Researcher: The target is the hydrogenase maturation nickel metallochaperone HypA from Acidobacteriota.

Target sequence: MHELSIAVSIVDAVCEELQRRGDPRLIAVHLTMGALSGVVKESLLFAYDAACEGTPLAGTQLVIEETPGEEFLVTALEIEDERDAAD

Starting minibinder: SEIIPVNIPIPVSSGGFQDDLEFFANKYKAGGEKAAKRIKRILRAYKKKLSPENLKAIIQAAKDAIKVFEAKGSPEAVAFLKELLAILEAN

The two are predicted to dock like this:
Amino acid sequence: MHELSIAVSIVDAVCEELQRRGDPRLIAVHLTMGALSGVVKESLLFAYDAACEGTPLAGTQLVIEETPGEEFLVTALEIEDERDAAD
Amino acid sequence: SEIIPVNIPIPVSSGGFQDDLEFFANKYKAGGEKAAKRIKRILRAYKKKLSPENLKAIIQAAKDAIKVFEAKGSPEAVAFLKELLAILEAN
């Protein structure tokens, strides 16, 4: 349930980073999620889809790496390149 | 694809949907009608994915949050949260 505000925070932070990089086409957001964060992976994935609606992140994937610590951060942005964009 | 390494810490809140509603009320306070339109869009999308049982629980949480903000004397937040409640209750 609190995952909705977390998802909105992810989307906002990633949107800002993409703007700084000239708005590349995003495929996926890679998130490191510590087990001690108290966040439920499936709930966050559900909320992420909703939070992306109407943003450049619509249709992108949230790829979650679970770790034992408290870490909670975006660690990578997966950007479409020439191979992915072939017409 | 190309993978670009970044380091973007994300704040983690505690609590349930009432904390989400407080988060949204604060975003509305900071961002005005632009923020309100975005929050409403997100909530409509979230609602479509809820089971009937979860939707009922979320509606009750919204009603409870409105009472809390009424007790705090936050009329602008109350008005906004009532708009969100109307979205949740719409068929």

Modeller: All structures and binding effects here are computed, and none has been measured.

Researcher: What does p.Gln18Tyr do in the binder's first helix?

Modeller: It is predicted to be advantageous, and the mutant becomes the running best. Neither glutamine nor tyrosine makes lasting contact with the target here, so the contacts leave the gain unexplained.

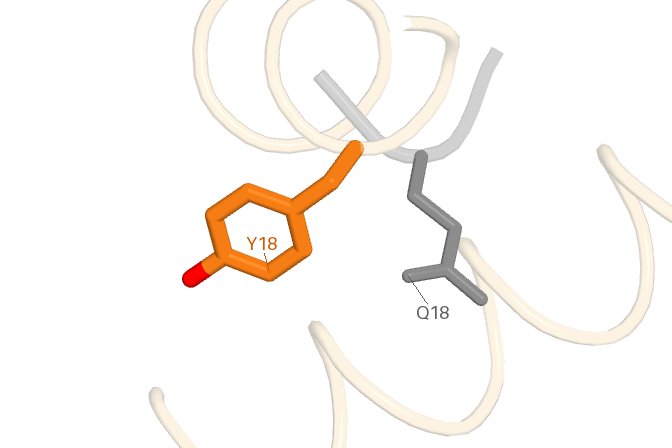
Binder p.Gln18Tyr, old side chain gray and new orange, with no target residue (blue in these close-ups) near enough to draw. Only one of the repeated predictions is pictured each time, with dashes for its possible hydrogen bonds; the text goes by what most predictions agree on, which may be fewer bonds.

Researcher: What if we add p.Asp20Gln in that helix and p.Ile42Val in the second?

Modeller: Predicted affinity falls sharply, so neither is kept. Binder Asp20 hydrogen-bonds to both the side chain and backbone of target Ser5; glutamine gives up those bonds and reaches the backbone of target Met1. Binder Val42 trades target Ala50 for Val8. The lost bonds are a plausible cause, but the two mutations are not separated.

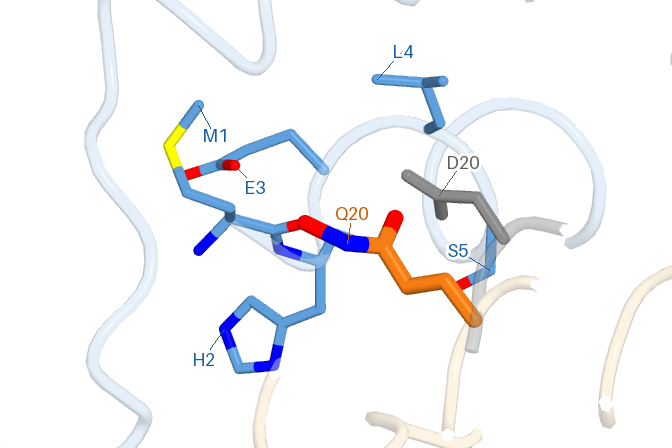
Binder p.Asp20Gln beside target Met1 through Ser5.

Researcher: How about p.Val6Ile with p.Ile10Tyr, in the loop after the binder's opening strand?

Modeller: Predicted affinity rises, and both join the running best. The two positions keep their backbone hydrogen bonds to target Thr75 and Phe72, and Tyr10 lies against target Ser9, Ile10 and Phe72. Some packing with target Thr75 and Val74 is lost, while binder Ile4, Val12 and Asp20 gain target Arg21, Val39 and Leu4, respectively. The larger side chains may seat the segment better, though neither can be credited alone.

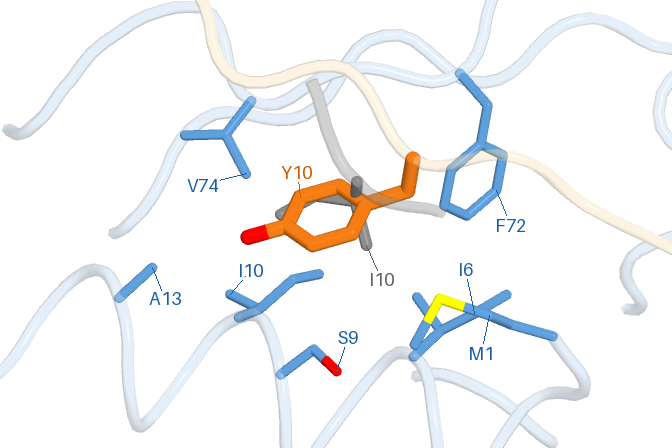
Binder p.Ile10Tyr among target residues including Ser9, Ile10, Phe72 and Val74.

Researcher: And p.Ile8Arg with p.Tyr10Phe, in the same loop?

Modeller: The pair is predicted to be tolerated, without benefit, so the running best stands. Binder Arg8, like isoleucine, holds target Val74 only through the backbone. Phe10 keeps the tyrosine's partners and adds target Ala13 and Val74. This suggests that the tyrosine hydroxyl is dispensable.

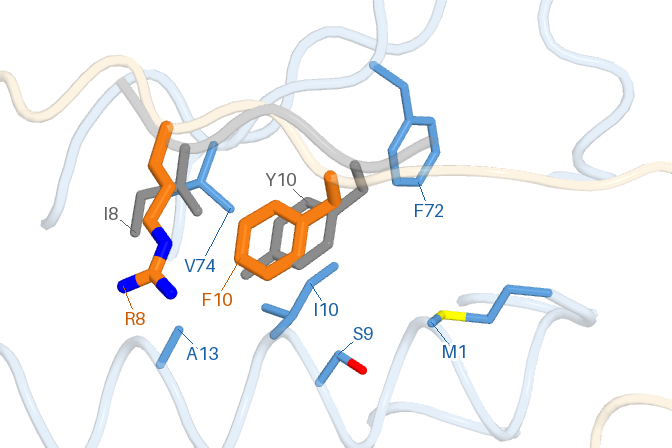
Binder p.Tyr10Phe and p.Ile8Arg with target residues including Ile10, Ala13, Phe72 and Val74.

Researcher: What about p.Asp19Glu in the first helix and p.Lys49Ala in the second?

Modeller: They are predicted to be severely damaging and are dropped. Binder Asp19 only grazes target Met1 and His2, and glutamate makes no stable contact. Ala49 still meets target Phe46, although alanine offers an aromatic ring less surface than lysine's long chain does. These small changes do not readily explain so large a loss.

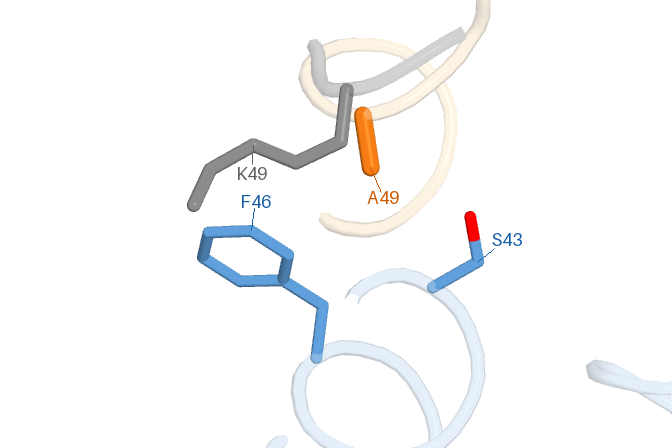
Binder p.Lys49Ala near target Ser43 and Phe46, with the old binder laid onto the new pose.

Researcher: How does p.Glu2Met fare in the opening strand?

Modeller: Predicted affinity is essentially unchanged, and Glu2 stays. Methionine preserves the backbone pairing with target Ile79 and adds packing against it, while binder Phe24 loses target Val8. The backbone bond, available to either residue, may be what counts here.

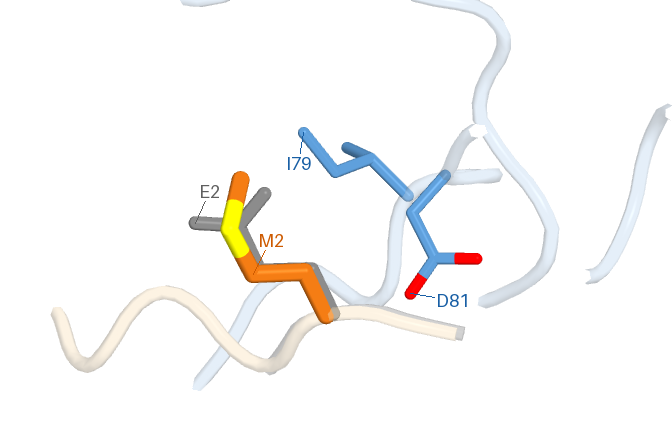
Binder p.Glu2Met next to target Ile79 and Asp81.

Researcher: What happens with p.Phe24Glu in the first helix?

Modeller: Predicted affinity drops steeply, and the mutation is discarded. Binder Phe24 rests against target Leu4 and Val8, whereas the mutant has no reliably predicted binding arrangement. Replacing a nonpolar ring with a carboxylate probably costs both hydrophobic packing and the energy of stripping water from a charge.

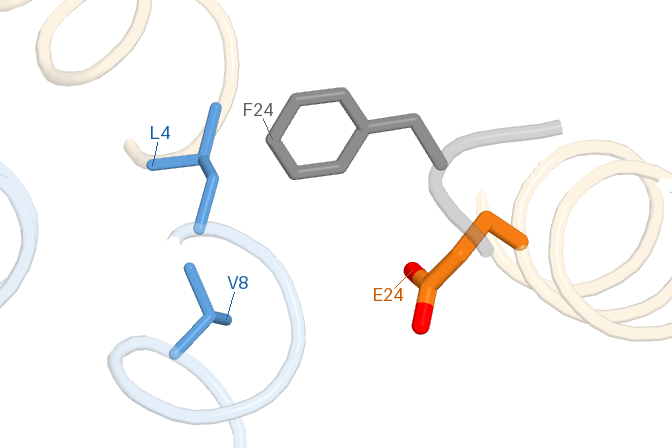
Binder p.Phe24Glu near target Leu4 and Val8, with the mutant laid onto the earlier pose.

Researcher: And p.Asp20Tyr on its own?

Modeller: It is predicted to be highly damaging, so Asp20 remains. In the running best, this aspartate hydrogen-bonds to target His2 and Ser5 and nestles against Leu4. With tyrosine, the binder cannot be placed with confidence. A bulky ring presumably cannot reproduce that compact polar fit.

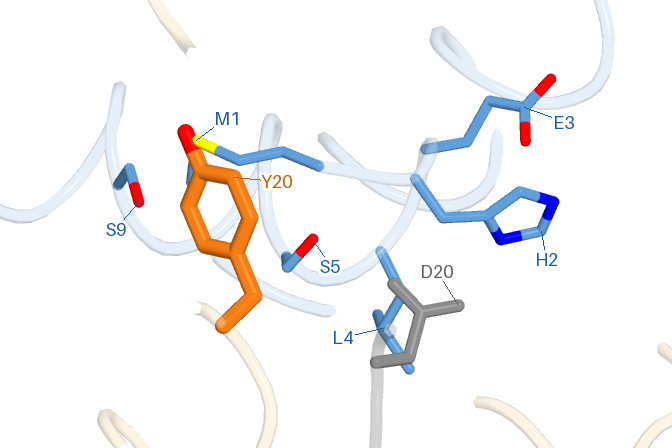
Binder p.Asp20Tyr near target Met1 through Ser5 and Ser9, with the mutant laid onto the earlier pose.

Researcher: What comes of p.Ser1Asn at the binder's tip with p.Ser13Gly in its loop?

Modeller: Both together are predicted to be tolerated, leaving the running best as it is. Asn1 retains the hydrogen bonds to target Glu78 and Asp84 but loses the one to Asp81. Gly13 lacks serine's side-chain bond to target Met1, yet keeps the backbone pairing with it. Neither lost bond appears essential.

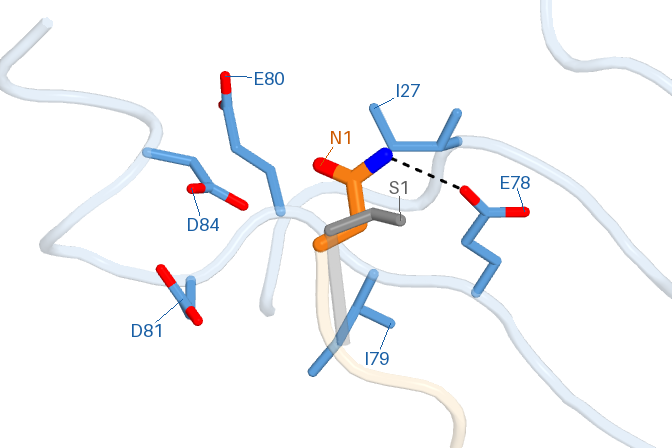
Binder p.Ser1Asn with target residues including Glu78, Asp81 and Asp84.

Researcher: How do p.Tyr46Leu and p.Lys49Tyr do in the second helix?

Modeller: Predicted affinity falls a long way, and neither is adopted. Binder Tyr46 spans target Leu4, Phe46, Ala47 and Ala50; leucine no longer reaches Ala47. Tyr49 loses the lysine's contact with target Phe46 and finds no steady replacement. Thinner coverage of this nonpolar patch could explain the loss, with either mutation or both responsible.

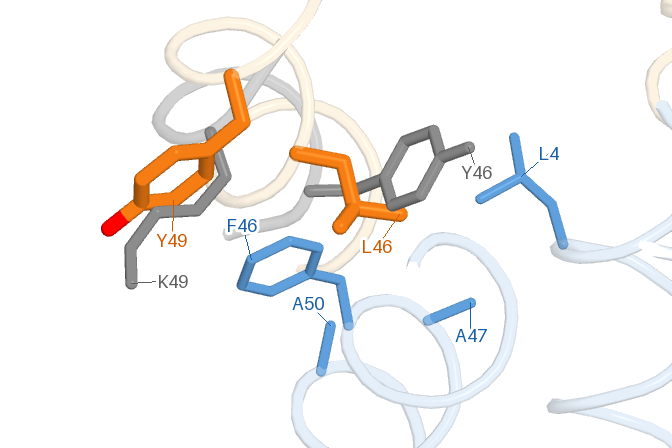
Binder p.Tyr46Leu and p.Lys49Tyr facing target Leu4, Phe46, Ala47 and Ala50.

Researcher: What does p.Asp20Pro give?

Modeller: A large fall in predicted affinity, so it is not kept. Binder Pro20 touches only target Met1, and the aspartate's hydrogen bonds to target His2 and Ser5 vanish. New contacts from binder Leu21 and Phe24 to target Met1 do not compensate. Proline's side chain cannot hydrogen-bond, and it may also distort the helix.

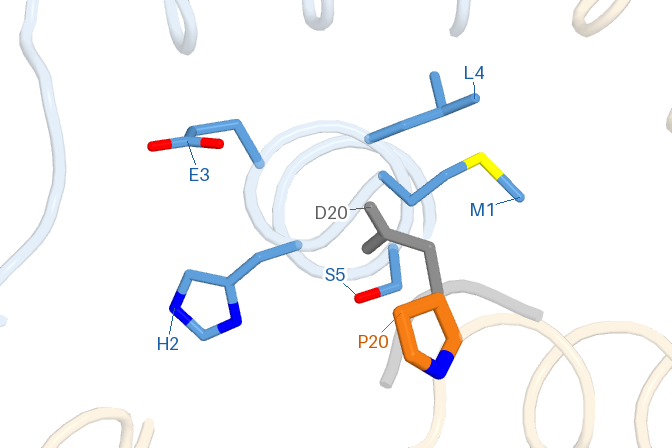
Binder p.Asp20Pro alongside target Met1 through Ser5.

Researcher: What about p.Glu2Ile in the strand with p.Tyr10Ile in the loop?

Modeller: This mutant is predicted to be strongly damaging and is set aside. The backbone bonds to target Ile79 and Phe72 survive, and binder Ile10 regains target Val74. However, the contacts with target Arg21, Val39 and Leu4 that arrived with p.Val6Ile and p.Ile10Tyr disappear. That fits a preference for a ring at binder position 10, though p.Glu2Ile may contribute.

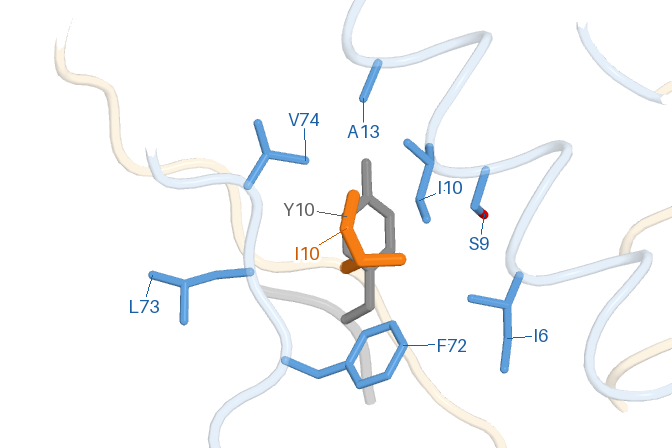
Binder p.Tyr10Ile among target residues including Ile6, Ser9, Ile10, Phe72 and Val74.

Researcher: And p.Ser13Gly combined with p.Ile42Phe in the second helix?

Modeller: The combination is predicted to be advantageous, and both enter the running best. Binder Ile42 touches target Val8 and Ala51; phenylalanine also covers Leu4 and Ala50. Gly13 keeps only its backbone pairing with target Met1. Elsewhere, binder Phe17 gains target Leu4, while binder Phe23 and Lys27 lose target Val8. Better filling of a hydrophobic patch is a likely reason, since p.Ser13Gly brought no gain alongside p.Ser1Asn, but no mutant isolates Phe42.

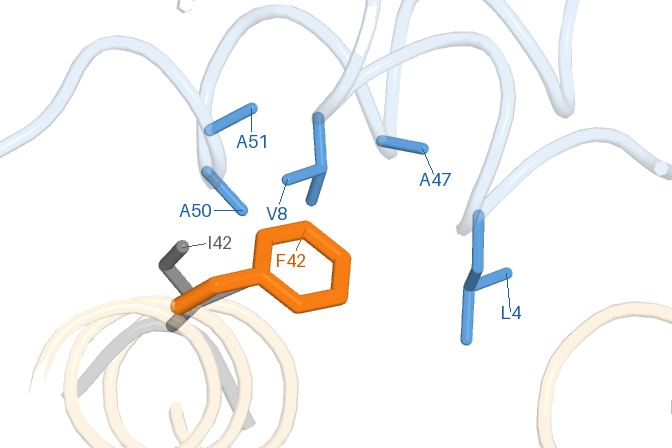
Binder p.Ile42Phe with target Leu4, Val8, Ala47, Ala50 and Ala51.

Researcher: What is the effect of p.Asp20Glu?

Modeller: Predicted affinity falls, and the aspartate is retained. Binder Asp20 now bonds to the backbone of target His2, Leu4 and Ser5 and to the Ser5 side chain. Glutamate keeps most of this but swaps the His2 backbone for that of target Glu3, whose negative charge is close by. Binder Tyr10 and Pro11 also lose target Met1. The extra length seems to bring repulsion and a shifted fit.

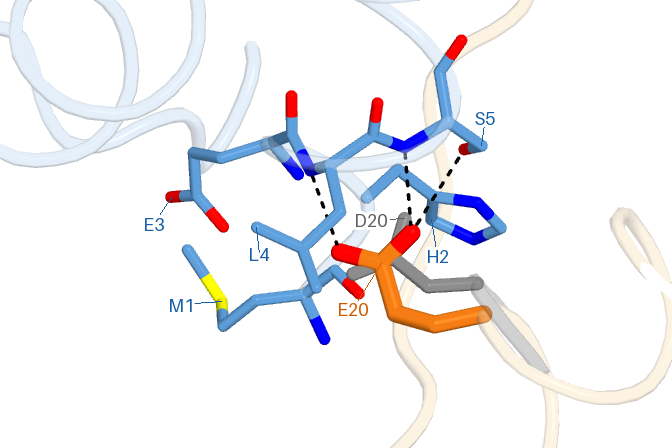
Binder p.Asp20Glu beside target Met1, His2, Glu3, Leu4 and Ser5.

Researcher: How about p.Ile4Val in the strand with p.Asp20Leu?

Modeller: They are predicted to be very damaging, so both are left out. Binder Ile4 pairs with the backbone of target Leu77 and leans against Arg21 and Ile79, but the mutant yields no trustworthy complex to compare. Leucine is close to aspartate in shape yet cannot make its hydrogen bonds, consistent with the other losses at position 20. The shorter Val4 may add to the harm.

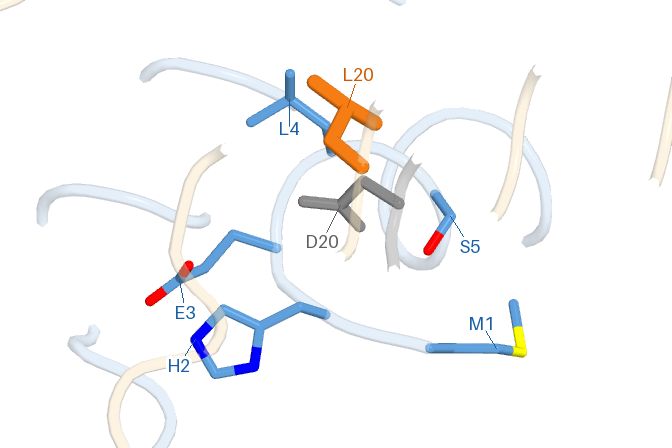
Binder p.Asp20Leu near target Met1 through Ser5, with the mutant laid onto the earlier pose.

Researcher: What do p.Ile8Tyr in the loop and p.Arg41Lys in the second helix do?

Modeller: They are predicted to be tolerated, with no real gain, and are not carried forward. Binder Tyr8 keeps the backbone bond to target Val74, adds packing with Ala13 and Val74, and hydrogen-bonds to Glu17. Lys41 bonds to the backbone of target Gly54, which arginine only brushes. Binder Asp20 comes close to the like-charged target Glu3, which may offset these additions.

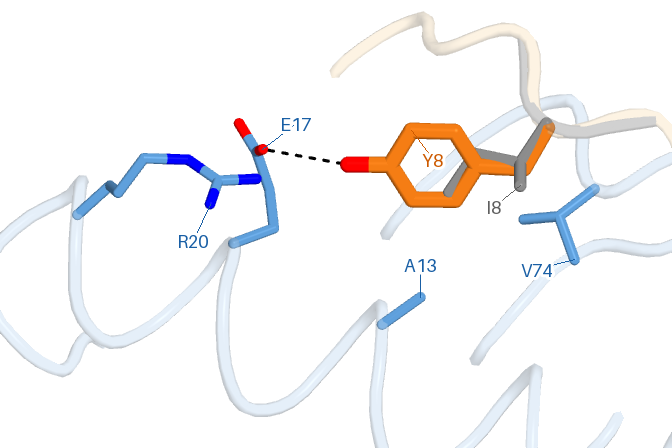
Binder p.Ile8Tyr with target Ala13, Glu17, Arg20 and Val74.

Researcher: Which design is best overall?

Modeller: The one carrying p.Val6Ile, p.Ile10Tyr, p.Ser13Gly, p.Gln18Tyr and p.Ile42Phe. Its predicted affinity is far above the starting design's, and its interface is modelled with confidence.

Final minibinder: SEIIPINIPYPVGSGGFYDDLEFFANKYKAGGEKAAKRIKRFLRAYKKKLSPENLKAIIQAAKDAIKVFEAKGSPEAVAFLKELLAILEAN

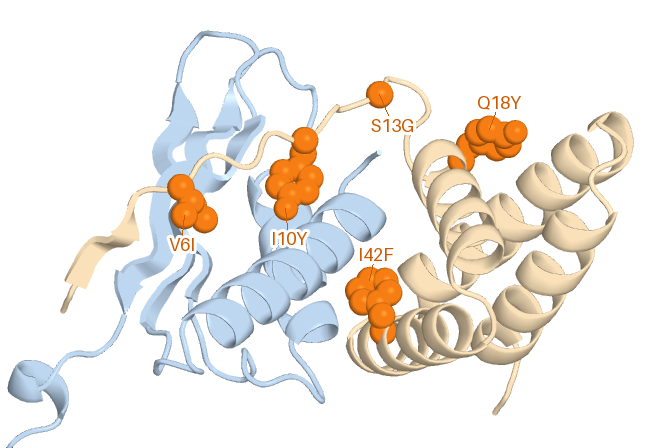
The final complex, target pale blue and binder pale orange, with side chains that differ from the start as orange spheres.

Researcher: What does this target want from a binder?

Modeller: The predictions favor an extended segment whose backbone pairs with the target strand from Phe72 to Ile79. Binder positions 2 and 8 accept some variety, while isoleucine at 4 and 6 and an aromatic ring at 10 appear to suit the neighboring surface.

They also favor a short carboxylate at binder position 20, hydrogen-bonded to target His2 through Ser5, where the target's first helix begins and exposes backbone amides. Every mutant replacing this aspartate lowers predicted affinity, even the glutamate.

Large aromatic side chains at binder positions 24, 42 and 46 suit the nonpolar patch formed by target Leu4, Val8, Phe46, Ala47, Ala50 and Ala51. Binder Lys49 borders it, and binder Lys27 and Arg38 form salt bridges with target Asp12, though no mutant tests those bridges.

The predictions argue against replacing Asp20, putting a charge at position 24 and, less certainly, shrinking the side chains at 10, 42 and 46 or replacing Lys49. Extra contacts at the margins do not by themselves raise predicted affinity.